# Side-chain replacements in a minibinder against a cyclophilin-like protein

Target, a cyclophilin TM1367-like domain-containing protein from Vulcanisaeta: MQLSGDFRVMNVKGTDYKGIVRLEMSSESGVSLALEYPRDVIGVDIKQGDNVKVSISNEKDPNYASNWDVYMNGVVYYVGGNIIKISIGGLIMDVNNFKNDVKVGEKVYIGLKVLK

Starting minibinder, 71 residues: QNLSRYAIYANGLINLEKYPQVTLKLTRDGEVVALSFVRVGDTKEEVLEFAKKRAKEIKREFPELEYEIEV

This is the structural model for those sequences.
């Protein structure tokens, strides 16, 4: 799996899980992401209206500490219709309208960089 | 640089071994399709409870998936 692009945070919603919010982000390409984000623990604030550079890749970025504000790993556990579901240590990322070939069981690395 | 637990968790393919975890094993039609190392929680008991709740939510959304939690 290889996804990279700039996303705008459209919504930040509460969840049933303490300290975890749901970020809903959209790109101009029509790809959208929903991410369960442990805001209280990570300490990188991501707010509605923010622009976020996102990378999802099978290959680890050897410079992740300098390139990303948040860098995570996960596994693809579902591929169906126009949705891909990734478990990030038990937190869920939904990827909608991504058209590249993706297989269940793929290990992925997720980078987030908050822009301006 | 100080990393939060989730930043260490997310970056911590290197460091995650020191945090409590359980394995959420997902199968479809008798075949293992994913192994998720669940680390959401401060204690093993909290991580286990999170994994149980998440597994039930996944099963509800995708009835064709089965799960097993390995402590």
């Amino acid at each position: 799996m290889q996804l990279s692009g700039d996303f705008r945070v459209m919504n930040v919603k509460g969840t049933d899980y303490k300290g975890i919010v749901r970020l809903e982000m959209s790109s101009e390409s029509g790809v959208s992401l929903a991410l369960e984000y442990p805001r209280d623990v990570i300490g990188v604030d991501i707010k509605q209206g923010d622009n976020v550079k996102v990378s999802i890749s099978n290959e680890k970025d050897p410079n992740y500490a300098s390139n990303w504000d948040v860098y995570m790993n996960g596994v693809v556990y579902y591929v169906g219709g126009n949705i891909i579901k990734i478990s990030i240590g038990g937190l869920i990322m939904d990827v909608n309208n991504f058209k590249n070939d993706v297989k269940v069981g793929e290990k992925v690395y997720i980078g987030l960089k908050v822009l301006k | 640089q100080n990393l939060s637990r989730y930043a260490i968790y997310a970056n911590g393919l290197i460091n995650l071994e020191k945090y409590p975890q359980v394995t959420l094993k997902l199968t479809r039609d008798g075949e293992v399709v994913a192994l998720s190392f669940v680390r959401v929680g401060d204690t093993k008991e909290e991580v286990l409870e999170f994994a149980k709740k998440r597994a039930k939510e996944i099963k509800r959304e995708f009835p064709e998936l089965e799960y097993e939690i390995e402590v």

The site consists mostly of target strands, presenting Y77, Y78, K85, S87 and G90 through I92, with Y17 and G89 in loops. The binder meets it mainly with its second strand, its helix and several loops. Every statement about binding here rests on computed structures and outcomes, rather than on measurements.

## R39N

What happens when a binder loop trades arginine for asparagine?

Prediction: R39N is expected to leave affinity about unchanged. Both residues form a backbone hydrogen bond with target G89, which needs no particular side chain. R39 stays.

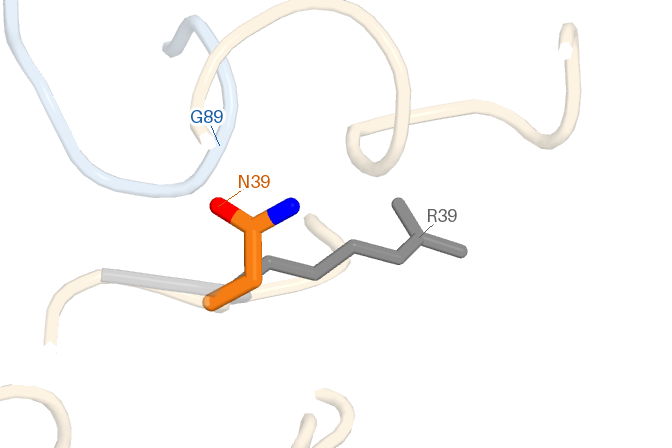
R39N beside target G89, with the old side chain gray, the new one orange and target residues blue. Throughout, dashed lines are the polar contacts of just the one model drawn; the description keeps to bonds found in a majority of the models.

## F62Y

Does adding a hydroxyl to this loop's aromatic ring matter?

Prediction: Expected affinity hardly moves with F62Y. Tyrosine still lies against target Y78 and K85, though contact with Y77 disappears. F62 stays.

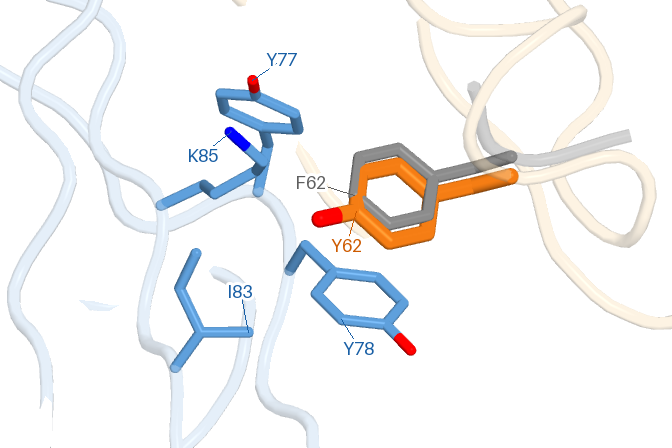
F62Y with target Y77, Y78, I83 and K85.

## Y9Q

How does flexible, polar glutamine compare with a loop tyrosine?

Prediction: Y9Q is expected to preserve affinity. Packing against target G89 gives way to a glancing contact with N73, suggesting that the ring contributes little in this pose. Y9 stays.

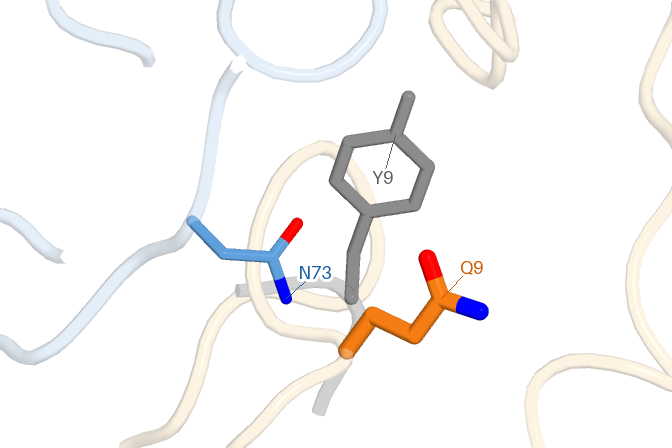
Y9Q near target N73, with the old binder overlaid on the new pose.

## S36L

What if a serine in the second strand becomes leucine?

Prediction: S36L is expected to enhance affinity. Serine hydrogen-bonds to target S87, whereas leucine packs against V75, Y77 and S87, so nonpolar burial probably outweighs the lost bond. The pose also shifts: binder Y9 reaches target M72, and binder V33 loses its backbone hydrogen bond with target G105. This variant becomes the best design so far.

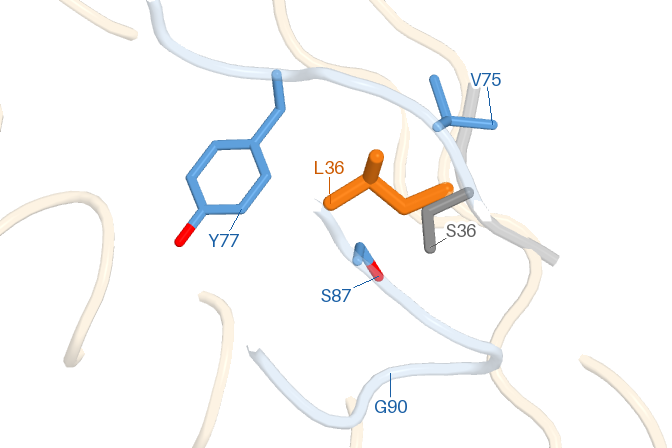
S36L among target V75, Y77, S87 and G90.

## R54H

What follows from putting histidine in place of this helix arginine?

Prediction: Reduced affinity is expected from R54H. Arginine forms a salt bridge with target E36 and a hydrogen bond to the G90 backbone, and touches I92. Histidine bonds to target S87 and touches G90 and I92, but is shorter and mostly neutral. Losing the salt bridge may be the cost, although binder L26 and A34 also leave target Y77. R54 stays.

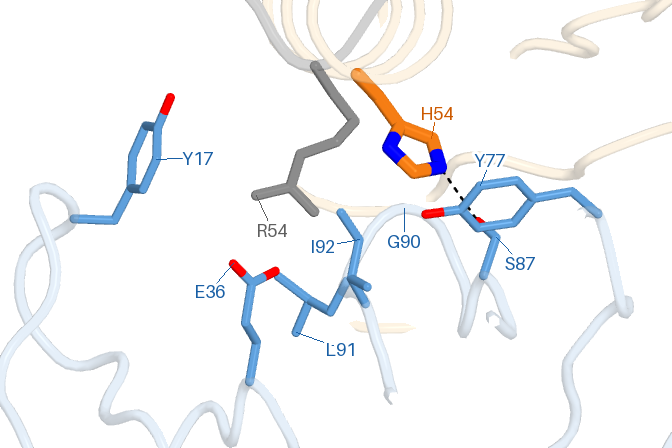
R54H with target Y17, E36, S87, G90 and I92.

## Y9H

With L36 in place, how does histidine fare at binder position 9?

Prediction: Y9H is expected to reduce affinity. The smaller ring touches target Y71 instead of M72 and N73. Glutamine is tolerated before the pose shifts, so tyrosine may matter only in the newer arrangement. Y9 stays.

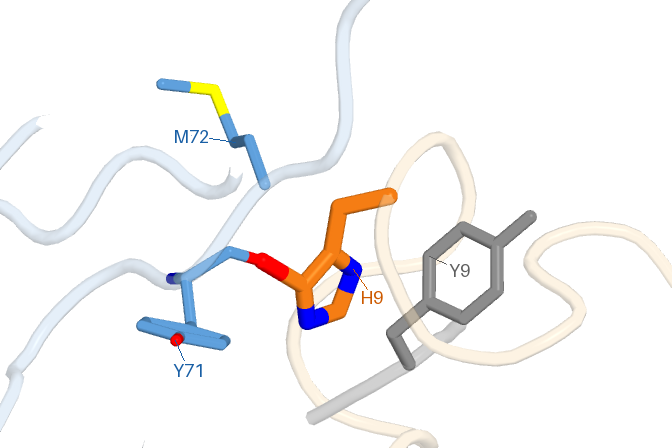
Y9H near target Y71 and M72, with the old binder overlaid on the new pose.

## F62I

What does a branched aliphatic side chain do at loop position 62?

Prediction: Enhanced affinity is expected with F62I. In the current pose phenylalanine touches target Y78 and K85, while isoleucine meets Y77 and Y78. Its compact shape may fit the two tyrosines better than either aromatic residue does, even though binder L36 loses target V75. I62 is carried forward.

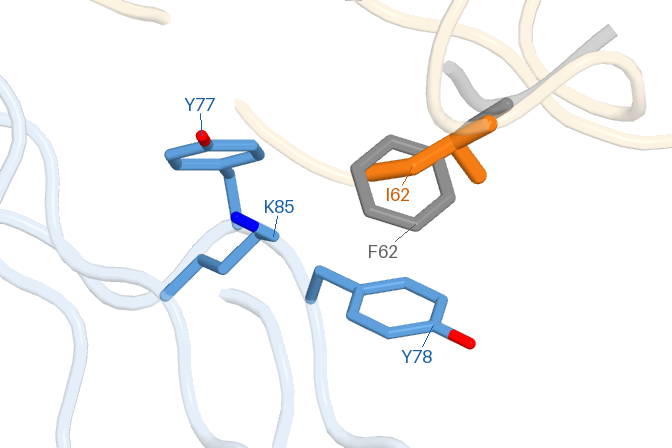
F62I beside target Y77, Y78 and K85.

## I58V

How much does one carbon matter in the helix?

Prediction: I58V is expected to reduce affinity sharply. Both residues touch target Y77, and the variant even gains contacts elsewhere, so the contacts do not explain the drop. Valine may simply fill the space less well. I58 stays.

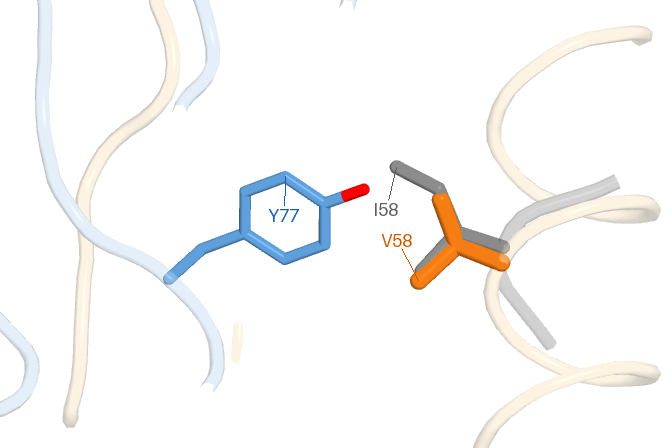
I58V against target Y77.

## R54Y

How does tyrosine compare with arginine at helix position 54?

Prediction: A large reduction in affinity is expected for R54Y. The variant cannot be placed reliably, so its contacts are unknown. Like histidine, tyrosine lacks the long, charged side chain that reaches target E36, a plausible shared cause. R54 stays.

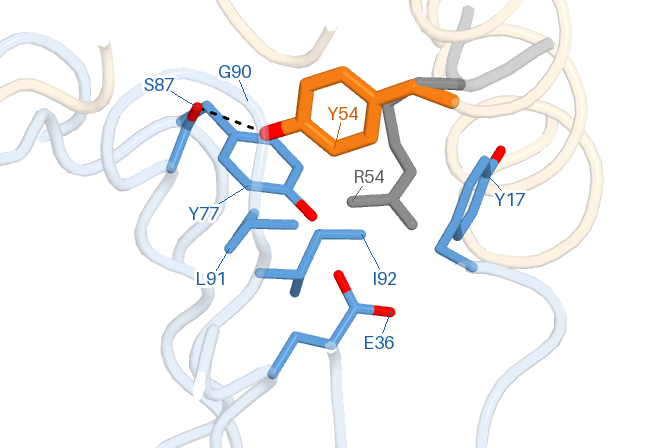
R54Y with target Y17, E36, S87, G90 and I92.

## V40I

What if this loop valine grows by one carbon?

Prediction: With V40I, expected affinity holds steady. Isoleucine keeps the hydrophobic contact with target L91 and adds G89, apparently to little benefit. V40 stays.

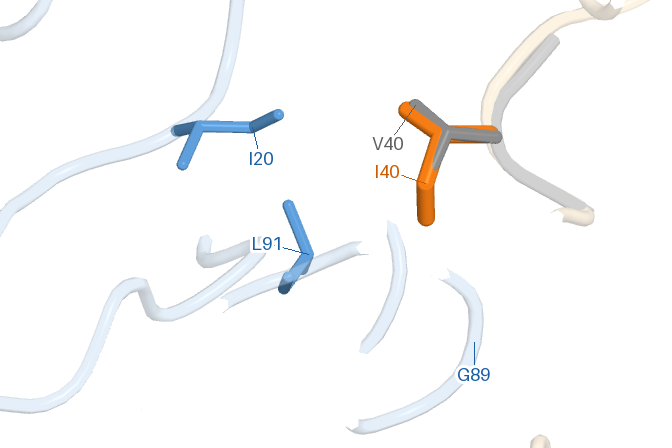
V40I near target I20, G89 and L91.

## V40S

And what if the same valine becomes small and polar?

Prediction: V40S is expected to reduce affinity greatly. Serine hydrogen-bonds to the backbone of target G89 but gives up L91. Since valine and isoleucine both cover that leucine, nonpolar packing seems worth more here than the new bond.

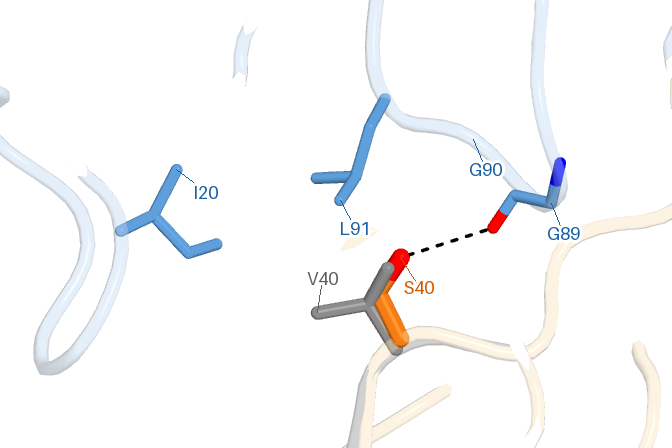
V40S near target I20, G89, G90 and L91.

## E64W

What comes of replacing a loop glutamate with bulky tryptophan?

Prediction: Little change in affinity is expected from E64W. Glutamate only grazes target Y78, while tryptophan rests against it, perhaps too exposed to gain much. E64 stays.

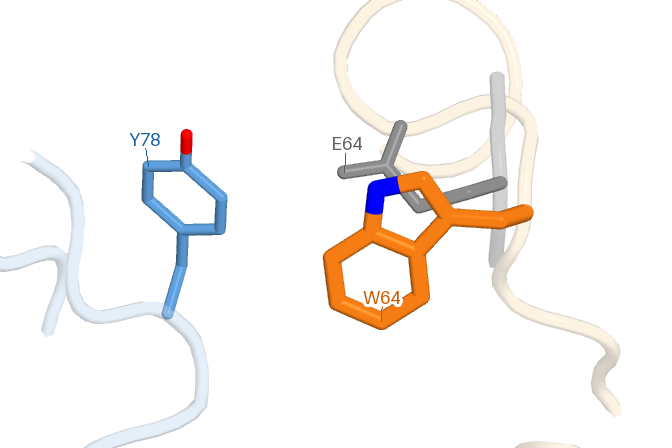
E64W beside target Y78.

## I8L

Does it matter where this loop side chain branches?

Prediction: I8L leaves expected affinity much the same. Isoleucine touches target P38, I42 and M72, whereas leucine makes no consistent contact. Binder A10 picks up target M72, which may compensate. I8 stays.

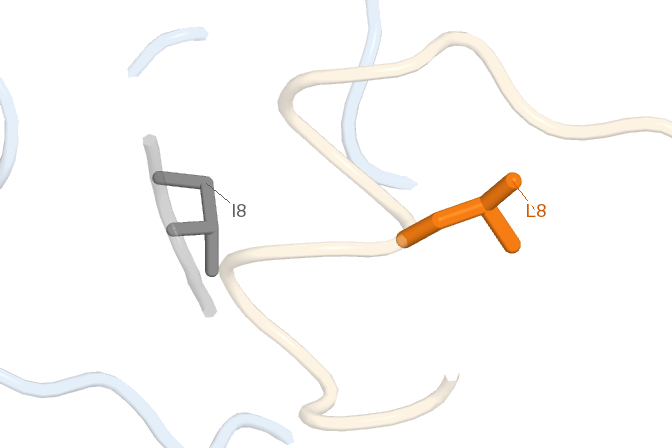
I8L, with the old binder overlaid on the new pose and no target residue near enough to draw.

## F37P

What happens when proline enters the second strand?

Prediction: F37P is expected to enhance affinity. Phenylalanine only brushes target G89 and G90, while proline forms a backbone hydrogen bond with G90, and binder L36 regains target V75. Proline has no amide hydrogen and often disrupts strands, but here its ring may hold its carbonyl in position to accept the bond. P37 joins the best design so far.

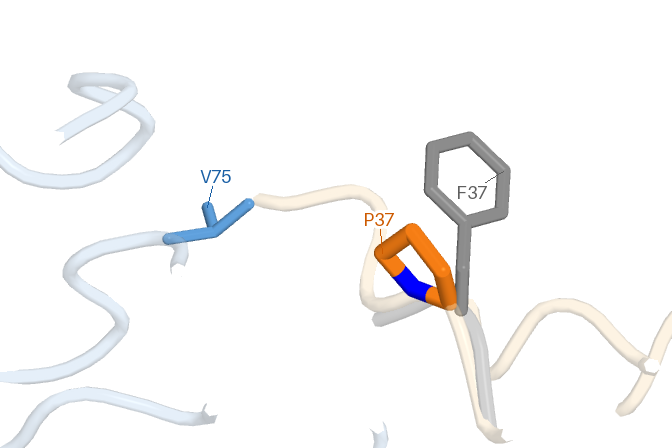
F37P with target V75.

## I58M

How does flexible methionine fare at helix position 58?

Prediction: Affinity is expected to stay similar with I58M. Contact with target Y77 persists. Taken with valine's result, this suggests that sufficient nonpolar bulk matters more than branching. I58 stays.

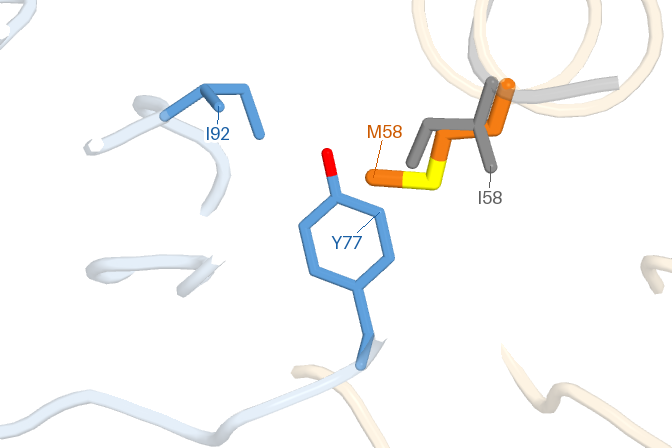
I58M near target Y77 and I92.

## A34R

What if an alanine in the second strand becomes long and charged?

Prediction: Strongly reduced affinity is expected for A34R. Alanine sits against target Y77, whereas arginine reaches V75 and G105. Binder I62 also loses target Y77, and binder V33 loses target V104. The added bulk probably disturbs close packing, which new polar contacts elsewhere do not appear to offset. A34 stays.

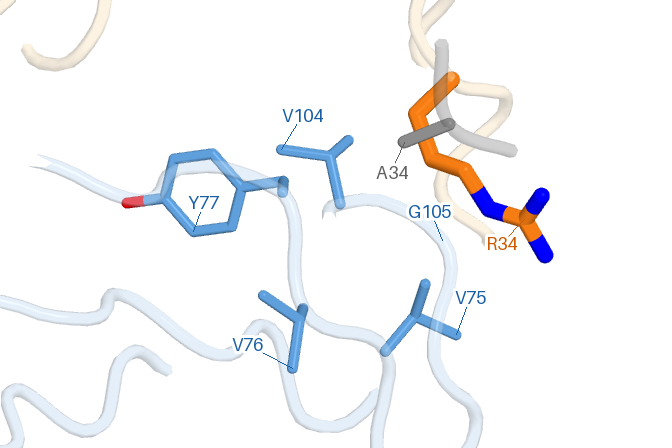
A34R among target V75, V76, Y77, V104 and G105.

## S36L, F62I and F37P together

The best design overall carries these three replacements and is expected to have far higher affinity than the start, with a confidently modelled interface.

Its sequence: QNLSRYAIYANGLINLEKYPQVTLKLTRDGEVVALLPVRVGDTKEEVLEFAKKRAKEIKREIPELEYEIEV

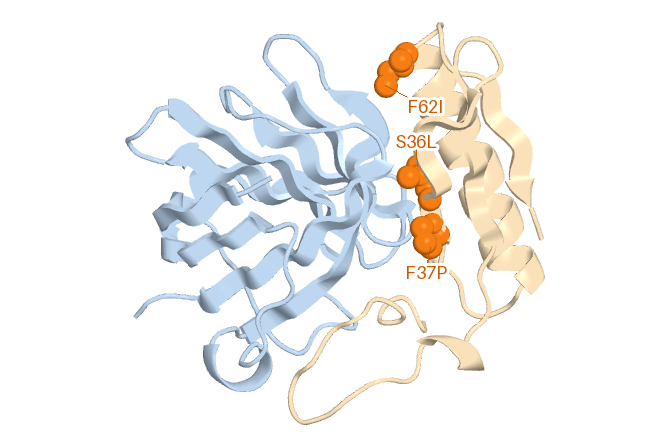
The final complex, with the target pale blue, the binder pale orange and the replaced side chains as orange spheres.

What does this target want from a binder? The predictions favor close nonpolar packing around target Y77, supplied by binder L26, a small A34, leucine at 36, isoleucine or methionine at 58, and isoleucine at 62. A second patch, around target L91, takes the binder's aromatic Y6 and F50 and valine or isoleucine at 40.

Among polar contacts, they favor backbone hydrogen bonds from binder P37 and position 39 to target G90 and G89, and arginine at 54 to reach target E36. Binder E57 and E61 pair with target Y17 and K85, though no variant tests them.

The predictions argue against arginine at binder position 34, serine at 40, valine at 58, histidine or tyrosine at 54, and histidine at 9. They also give little reward for extra contact at 40 or 64, favoring a close fit in the central patches over simply touching more of the target.